Interface edits in a minibinder against a Micrococcaceae minor capsid protein

Target sequence: MPVTVGASSTARDLLTGLARMIADSGIGVYRLTGGYAPNETAIVFKSMPSAPDRAIVLTAVPMTDQVMIPMGMVLVQARCRGVAGDPLDVDDLGDAVFDLLHGLKDQTFGSVHIIQCLRNSSVPMGQDASRRWERVDHFYIDLDYAPTTNRPDGGWD

Starting binder sequence: SFRKGRSKDEVRKIVRDSFMKLMNILIDEYFKKNPGASPDERAGADVMLMKDPKIVPVEKLKEELRKFLRKEFGLSDEEIEEVVKLEMRIFGLD

Predicted complex (target, then binder):
């Protein structure tokens, strides 16, 4: 069976699943297309947007890909930015994300099954040129890998 | 094998907690050696240390992991060495 780029992938399913979960909890807004209003908290991937002020940027980084263990370990960086001039707004936003994701278990996002998600570290990033404070939280996520030709048992054996 | 007689969830917890224990030893040593690290360097530390964990001598990582496994999971000496070997392979230190 040929592999089709973009049909379903670990990184896409993980990141979009987290984005939808964060949005469904009322913490922010995730849109497949279109922009965000100034009073919304944007949930986006990889690049911090110029606007709106409040943003949650999700990035996935594989931590281990050992075939001999029955799970993947992926780091998701949740980079939060708060409103200009309020150094604690970023912490209100980040703490809401923490309360949702820390200890999350047994979630299925398309092709991805999250075994557990725990925050390992939180890094204050200071403020940007527009006086908006940022914070990066590192969530360590254990996943089940889907079987493939070279890993038919998903890594369990 | 430490997997024998244990559920998949129990095995996963041992492997995950061991990995996180080692990562936190590495991160603590990094912050200790780099008190002036910029925010960007601090935010990148987890990824960097997973790829280059030798900031702590391998034998110290092993010894700290052994203590952790005995205390937190009550593993036998044979089981402990099996988990240590697995984690060293995960970090590329074997």
């Amino acid at each position: 069976m040929p592999v089709t780029v973009g049909a379903s992938s670990t990184a896409r399913d993980l990141l979009t699943g987290l984005a939808r979960m964060i949005a469904d909890s009322g913490i922010g807004v995730y849109r497949l297309t279109g922009g965000y209003a100034p009073n919304e908290t944007a949930i986006v991937f990889k690049s911090m947007p110029s606007a709106p002020d409040r943003a949650i940027v999700l990035t996935a980084v594989p931590m281990t890909d050992q075939v001999m263990i029955p799970m993947g370990m992926v780091l998701v960086q949740a980079r939060c930015r708060g409103v200009a001039g309020d150094p604690l707004d970023v912490d209100d936003l980040g703490d809401a994300v923490f309360d949702l994701l820390h200890g999350l278990k047994d979630q299925t996002f398309g092709s991805v099954h999250i075994i557990q998600c725990l925050r390992n570290s939180s890094v204050p990033m200071g403020q940007d040129a527009s006086r908006r404070w940022e914070r990066v939280d590192h969530f360590y996520i254990d996943l089940d890998y889907a079987p493939t030709t070279n890993r038919p048992d998903g890594g369990w054996d | 094998s430490f997997r024998k007689g244990r559920s998949k969830d129990e095995v996963r917890k041992i492997v995950r907690d061991s990995f996180m224990k080692l990562m936190n030893i590495l991160i603590d040593e990094y912050f200790k050696k780099n008190p002036g690290a910029s925010p960007d360097e601090r935010a990148g530390a987890d990824v960097m240390l997973m790829k280059d964990p030798k900031i702590v001598p391998v034998e110290k990582l092993k010894e700290e992991l052994r203590k952790f496994l005995r205390k937190e999971f009550g593993l036998s000496d044979e089981e402990i060495e099996e988990v240590v070997k697995l984690e060293m392979r995960i970090f590329g230190l074997d």

All structures and binding effects reported here were computed, not measured.

Trial 1. Pro39Leu + Asp46Gln greatly worsened predicted affinity. In binder helix 2, Pro39 had rested on target Met125, while Asp46 had packed against target His138 and Tyr140 and hydrogen-bonded to the latter. The variant docked differently, with Leu39 finding no stable partner and Gln46 bonding to target Asp142. The starting design remained the current lead.

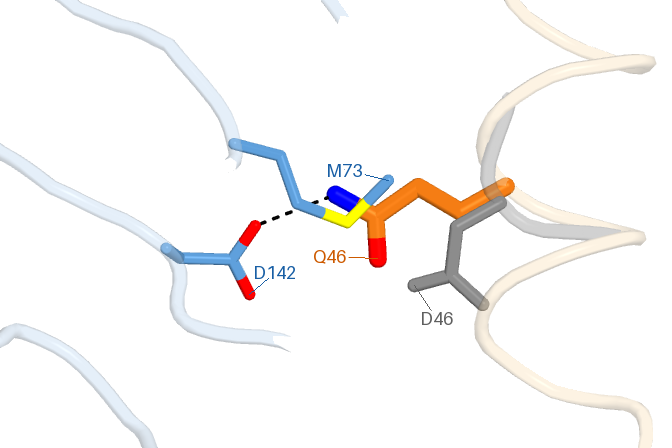
Asp46Gln near target Met73 and Asp142, with the old binder overlaid on the new pose (old side chain gray, new orange, target residues blue). Each close-up shows one of several predicted models, with close polar atoms joined by dashes; the text follows the consensus of the predictions, so the two can differ.

Trial 2. For Lys8Arg + Met20Leu, predicted affinity improved. In binder helix 1, Arg8 kept the lysine's contact with target Trp156 and added a salt bridge to target Asp153. Leu20 retained target Tyr140 but lost Asn120. The new charge pair plausibly outweighed the lost packing, although neither edit was tested alone. Both were carried forward in the current lead.

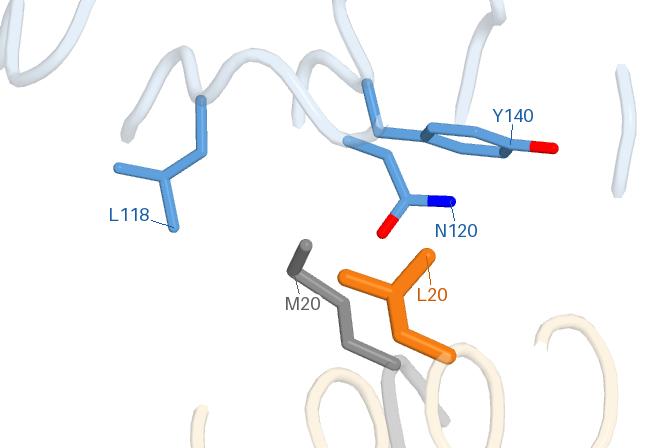
Met20Leu beside target Leu118, Asn120 and Tyr140.

Trial 3. With Phe19Tyr + Asp40Leu, the binder was expected to bind about as before. Tyr19, in helix 1, still lay against target Met63 and Met73 but left Tyr140. In helix 2, Leu40 traded a salt bridge with target Arg79 for packing on Met125. Gains and losses may have balanced, and neither edit was kept.

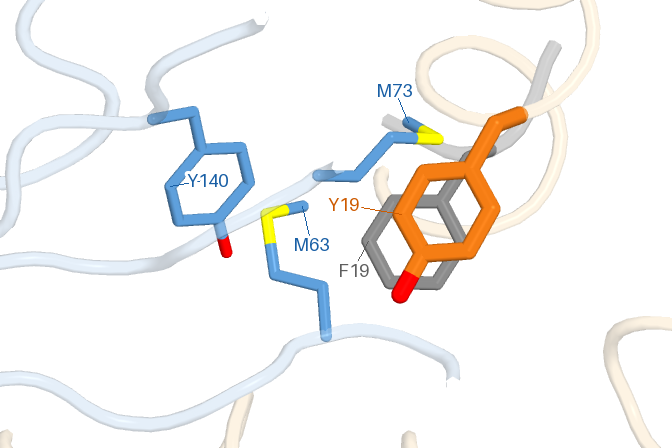
Phe19Tyr beside target Met63, Met73 and Tyr140.

Trial 4. Val15Ala + Arg42Asn sharply reduced predicted affinity. Binder Val15, in helix 1, had packed against target loop residues Ile69 and Met71, whereas Arg42, in helix 2, had only grazed target Val123. Alanine may have left a hydrophobic gap, but the variant could not be placed reliably, so the cause was uncertain.

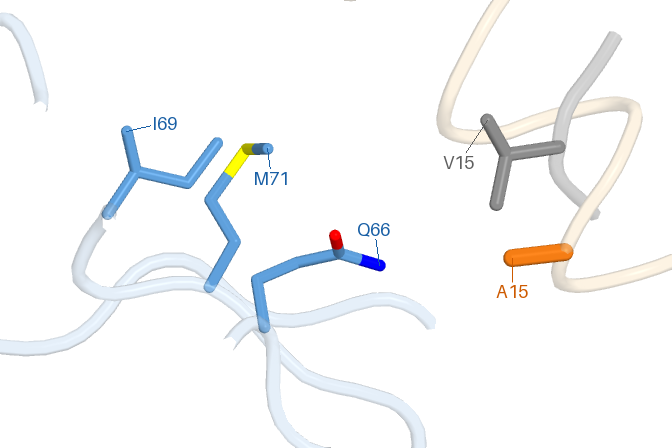
Val15Ala near target Gln66, Ile69 and Met71.

Trial 5. For Phe19Thr + Met50Leu, predicted affinity declined. Binder Thr19 reached only target Met73, losing Met63 and Tyr140, while Leu50 in helix 2 preserved the methionine's contact with target Met63. A small polar side chain probably covered this hydrophobic patch less well than a ring.

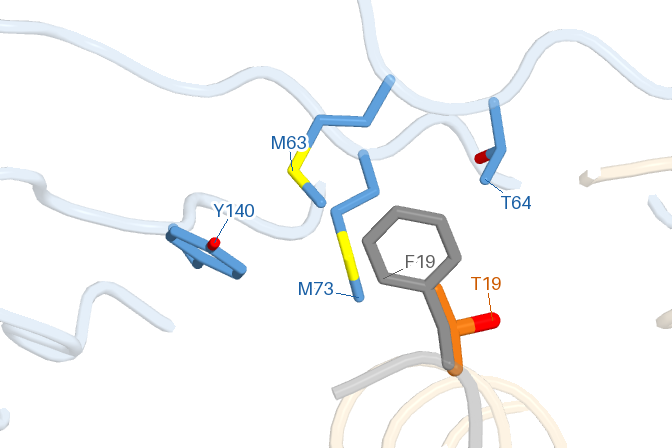
Phe19Thr near target Met63, Thr64, Met73 and Tyr140.

Trial 6. With Pro39Lys + Val47Phe, the binder was expected to bind far less readily. Both helix 2 positions kept their target partners, Met125 and Val61 respectively, though binder Ala43 lost target Val136. These modest changes did not account for so large a drop.

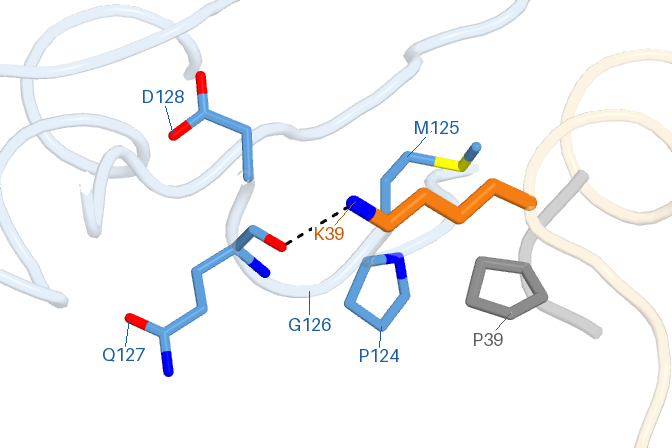
Pro39Lys beside target Pro124, Met125, Gly126, Gln127 and Asp128.

Trial 7. Arg12Asn + Leu20Ile + Pro39Met greatly lowered predicted affinity. In helix 1, binder Asn12 kept target Met71 and Ile115 and bonded to Asp142, but lost the arginine's Trp156 packing and Asp144 salt bridge. Binder Arg8 also lost its bridge to target Asp153. Ile20 stayed on target Tyr140, and Met39 added target Pro124. The missing charge pairs were a plausible cause.

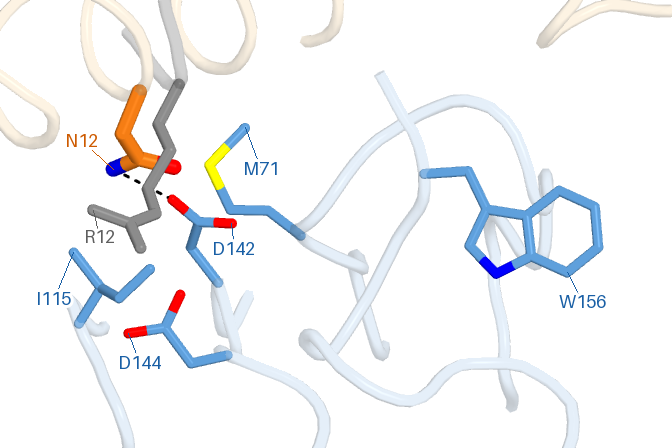
Arg12Asn among target Met71, Ile115, Asp142, Asp144 and Trp156.

Trial 8. For Arg8Leu + Arg42Ser, predicted affinity fell steeply. Leucine could not reproduce binder Arg8's salt bridge to target Asp153, and serine shortened a side chain that had just reached target Val123. No dependable docking emerged, leaving either explanation tentative.

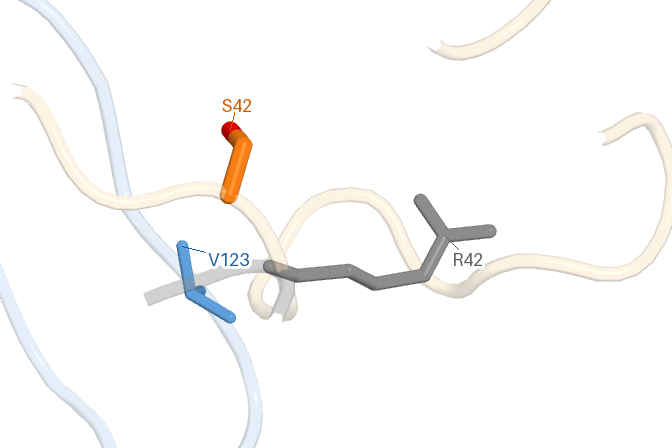
Arg42Ser near target Val123, with the variant overlaid on the earlier design's pose.

Trial 9. With Val11Gln + Phe19Met, the binder was expected to bind less readily. In helix 1, polar Gln11 lost the valine's contact with target Trp156 and only brushed Ile69. Met19 touched target Thr64 and Met73 but gave up Met63 and Tyr140. Poorer hydrophobic packing at either position, or several hydrogen bonds lost elsewhere, could have contributed.

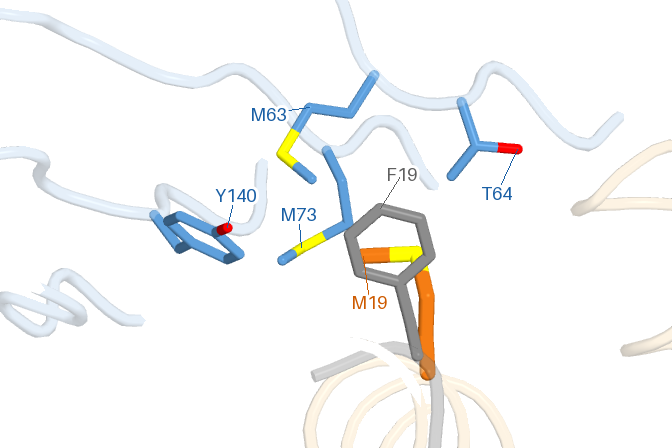
Phe19Met near target Met63, Thr64, Met73 and Tyr140.

Trial 10. Leu20Phe + Arg42Lys + Ala43Tyr greatly worsened predicted affinity. Binder Phe20 added target Met73 and Asn120, Lys42 settled on target Val123, and Tyr43 in helix 2 spread further across the target's strands. Meanwhile, hydrogen bonds to target Gln116 and Asn120 disappeared, as did binder Val47's contact with target Val61. The added bulk may have unseated the helices.

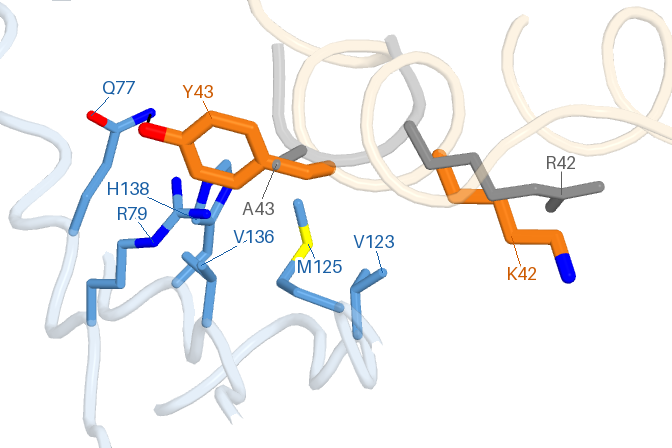
Ala43Tyr + Arg42Lys near target Gln77, Arg79, Val123, Met125, Val136 and His138.

Trial 11. For Leu20Phe + Asn24Phe + Ala43Ser, predicted affinity was severely compromised. Binder Leu20 had contacted target Tyr140, Asn24 had bonded to target Asn120, and Ala43 had packed against target Met125 and Val136. Phe24 could not supply that side-chain bond, but without a credible pose no edit could be singled out.

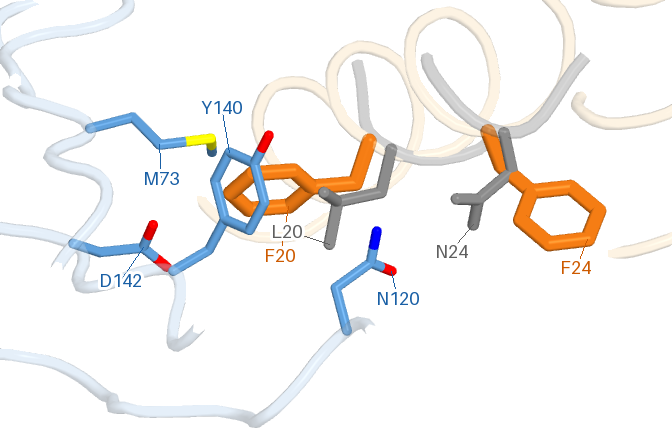
Leu20Phe + Asn24Phe near target Met73, Asn120, Tyr140 and Asp142, with the variant overlaid on the earlier design's pose.

Trial 12. With Arg8Phe + Phe19His + Arg42Glu, the binder was expected to bind much less readily. The edits removed the charge facing target Asp153, put a more polar ring at the site facing target Met63 and Met73, and reversed the charge near target Val123. The variant's placement was too uncertain to separate these effects.

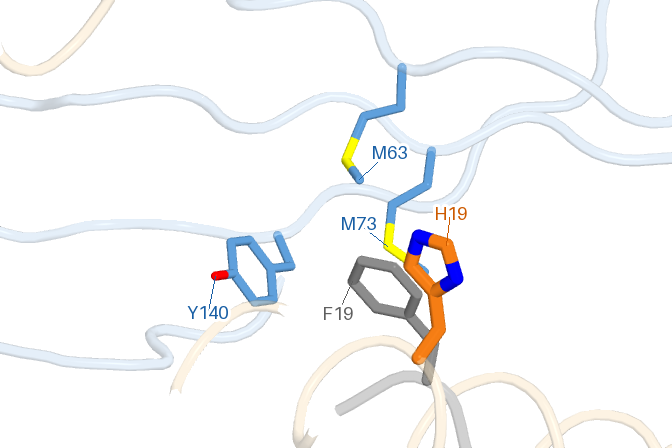
Phe19His near target Met63, Met73 and Tyr140.

Trial 13. Met23Ile + Pro39Leu + Asp46Lys sharply reduced predicted affinity. Binder Met23, in helix 1, had only skimmed target Met63 and Tyr140, while Pro39 had rested on target Met125. Lysine could not accept a hydrogen bond from target Tyr140 as aspartate could, a possible cause that the unreliable docking left unconfirmed.

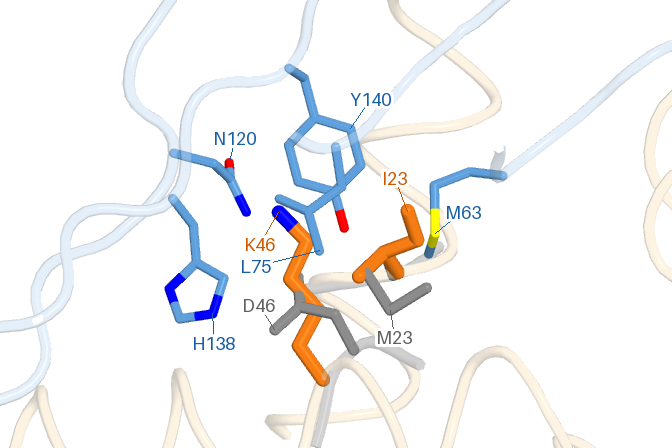
Asp46Lys + Met23Ile near target Met63, Leu75, Asn120, His138 and Tyr140, with the variant overlaid on the earlier design's pose.

Trial 14. For Ala43Gly + Leu86Val, predicted affinity dropped greatly. Binder Gly43 retained the backbone hydrogen bonds to target Gln77 and His138 but lost packing against Met125 and Val136. Val86, in helix 4, still touched target Ile69. The missing methyl group and glycine's tendency to loosen helices were both possible explanations.

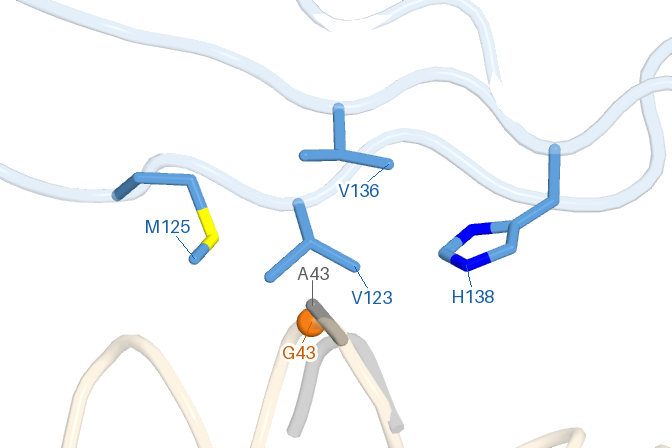
Ala43Gly beside target Val123, Met125, Val136 and His138.

Trial 15. With Phe19Met + Ala43Ser, the binder was expected to bind far less readily. It lost the ring covering target Met63, Met73 and Tyr140, and gained a hydroxyl where alanine had faced target Met125 and Val136. Both changes may have suited these nonpolar surfaces poorly, though no trustworthy pose was obtained.

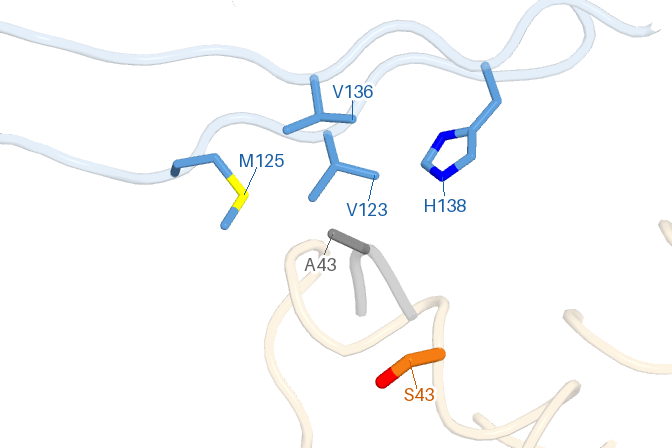
Ala43Ser near target Val123, Met125, Val136 and His138, with the variant overlaid on the earlier design's pose.

Trial 16. Leu20Met + Ile27Lys + Ile90Gln improved predicted affinity. The restored binder Met20 reached target Met73 and Asn120 as well as Tyr140. Lys27, in helix 1, lightly touched target Asn120 and Ser121, where isoleucine had made no lasting contact. Gln90, in helix 4, kept target Thr64 and Gln66, polar neighbours that may suit an amide. Hydrogen bonds to target Gln116 and Asn120 were lost, and the gain could not be assigned to one edit. All three entered the current lead.

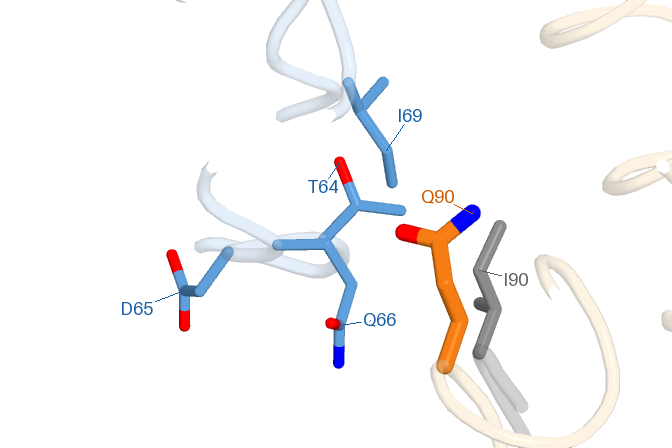
Ile90Gln beside target Thr64, Asp65, Gln66 and Ile69.

Trial 17. For Arg16Leu + Asp46Ala + Met50Lys, predicted affinity was greatly compromised. In helix 1, binder Leu16 touched target Gln66, Met71, Gly72 and Asp142 but lacked the arginine's salt bridge to Asp142. Ala46 and Lys50 lost their hold on target Tyr140 and Met63, respectively. The new packing apparently could not replace these interactions.

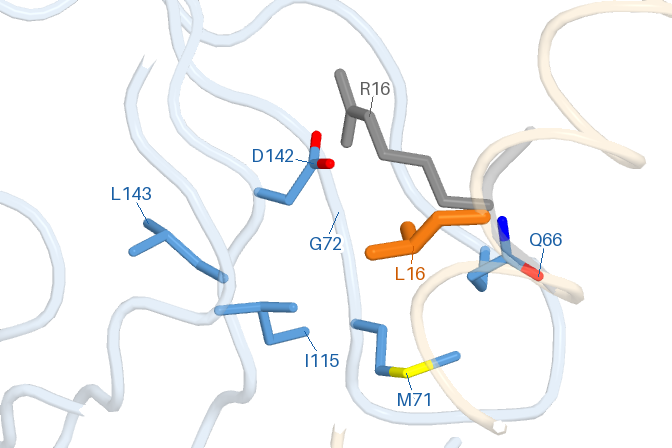
Arg16Leu near target Gln66, Met71, Gly72, Ile115, Asp142 and Leu143, with the old binder overlaid on the new pose.

Trial 18. With Asp46Phe + Arg89Gln, the binder was expected to bind much less readily. Phe46 lay against target Ser121, giving up the hydrogen bond and packing with Tyr140. In helix 4, Gln89 lost the arginine's contact with target Gln66, and binder Gln90 lost that partner too. Either region could have driven the decline.

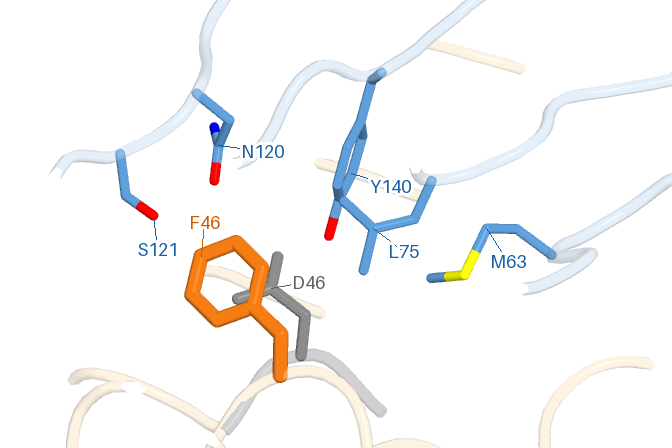
Asp46Phe near target Met63, Leu75, Asn120, Ser121 and Tyr140.

The best design was that of trial 16, which differed from the start by Lys8Arg + Ile27Lys + Ile90Gln. Its predicted binding was far better than the start's, and its interface was modelled with confidence.

Final binder sequence: SFRKGRSRDEVRKIVRDSFMKLMNILKDEYFKKNPGASPDERAGADVMLMKDPKIVPVEKLKEELRKFLRKEFGLSDEEIEEVVKLEMRQFGLD

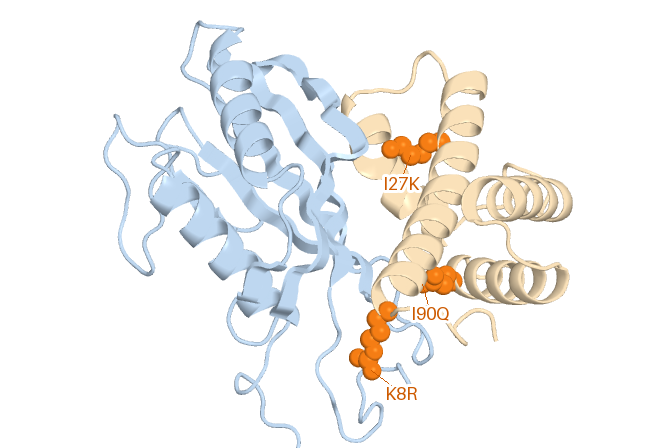
The final complex, with the target pale blue, the binder pale orange and side chains differing from the start as orange spheres.

Because edits were always combined, preferences at single positions remained inferences. In binder helix 1, the predictions favored arginines at 8, 12 and 16, paired with target Asp153, Asp144 and Asp142. They also favored valines at 11 and 15 against the target loops bearing Trp156, Ile69 and Met71, and phenylalanine or tyrosine at 19 over target Met63 and Met73. Methionine and leucine each appeared at position 20 in an improved design.

In helix 2, the predictions favored a small, nonpolar Ala43 with its backbone bonded to target Gln77 and His138, and Asp46 bonded to target Tyr140. Binder Pro39, Arg42, Val47 and Met50 supplied packing against target Met125, Val123, Val61 and Met63, respectively, while Leu86, Arg89 and Gln90 in helix 4 met the target loop spanning Thr64 to Ile69. The predictions disfavored variants that removed the helix 1 salt bridges, put threonine, methionine or histidine at 19, or replaced Pro39, Arg42, Ala43 or Asp46, even when larger side chains touched more of the target.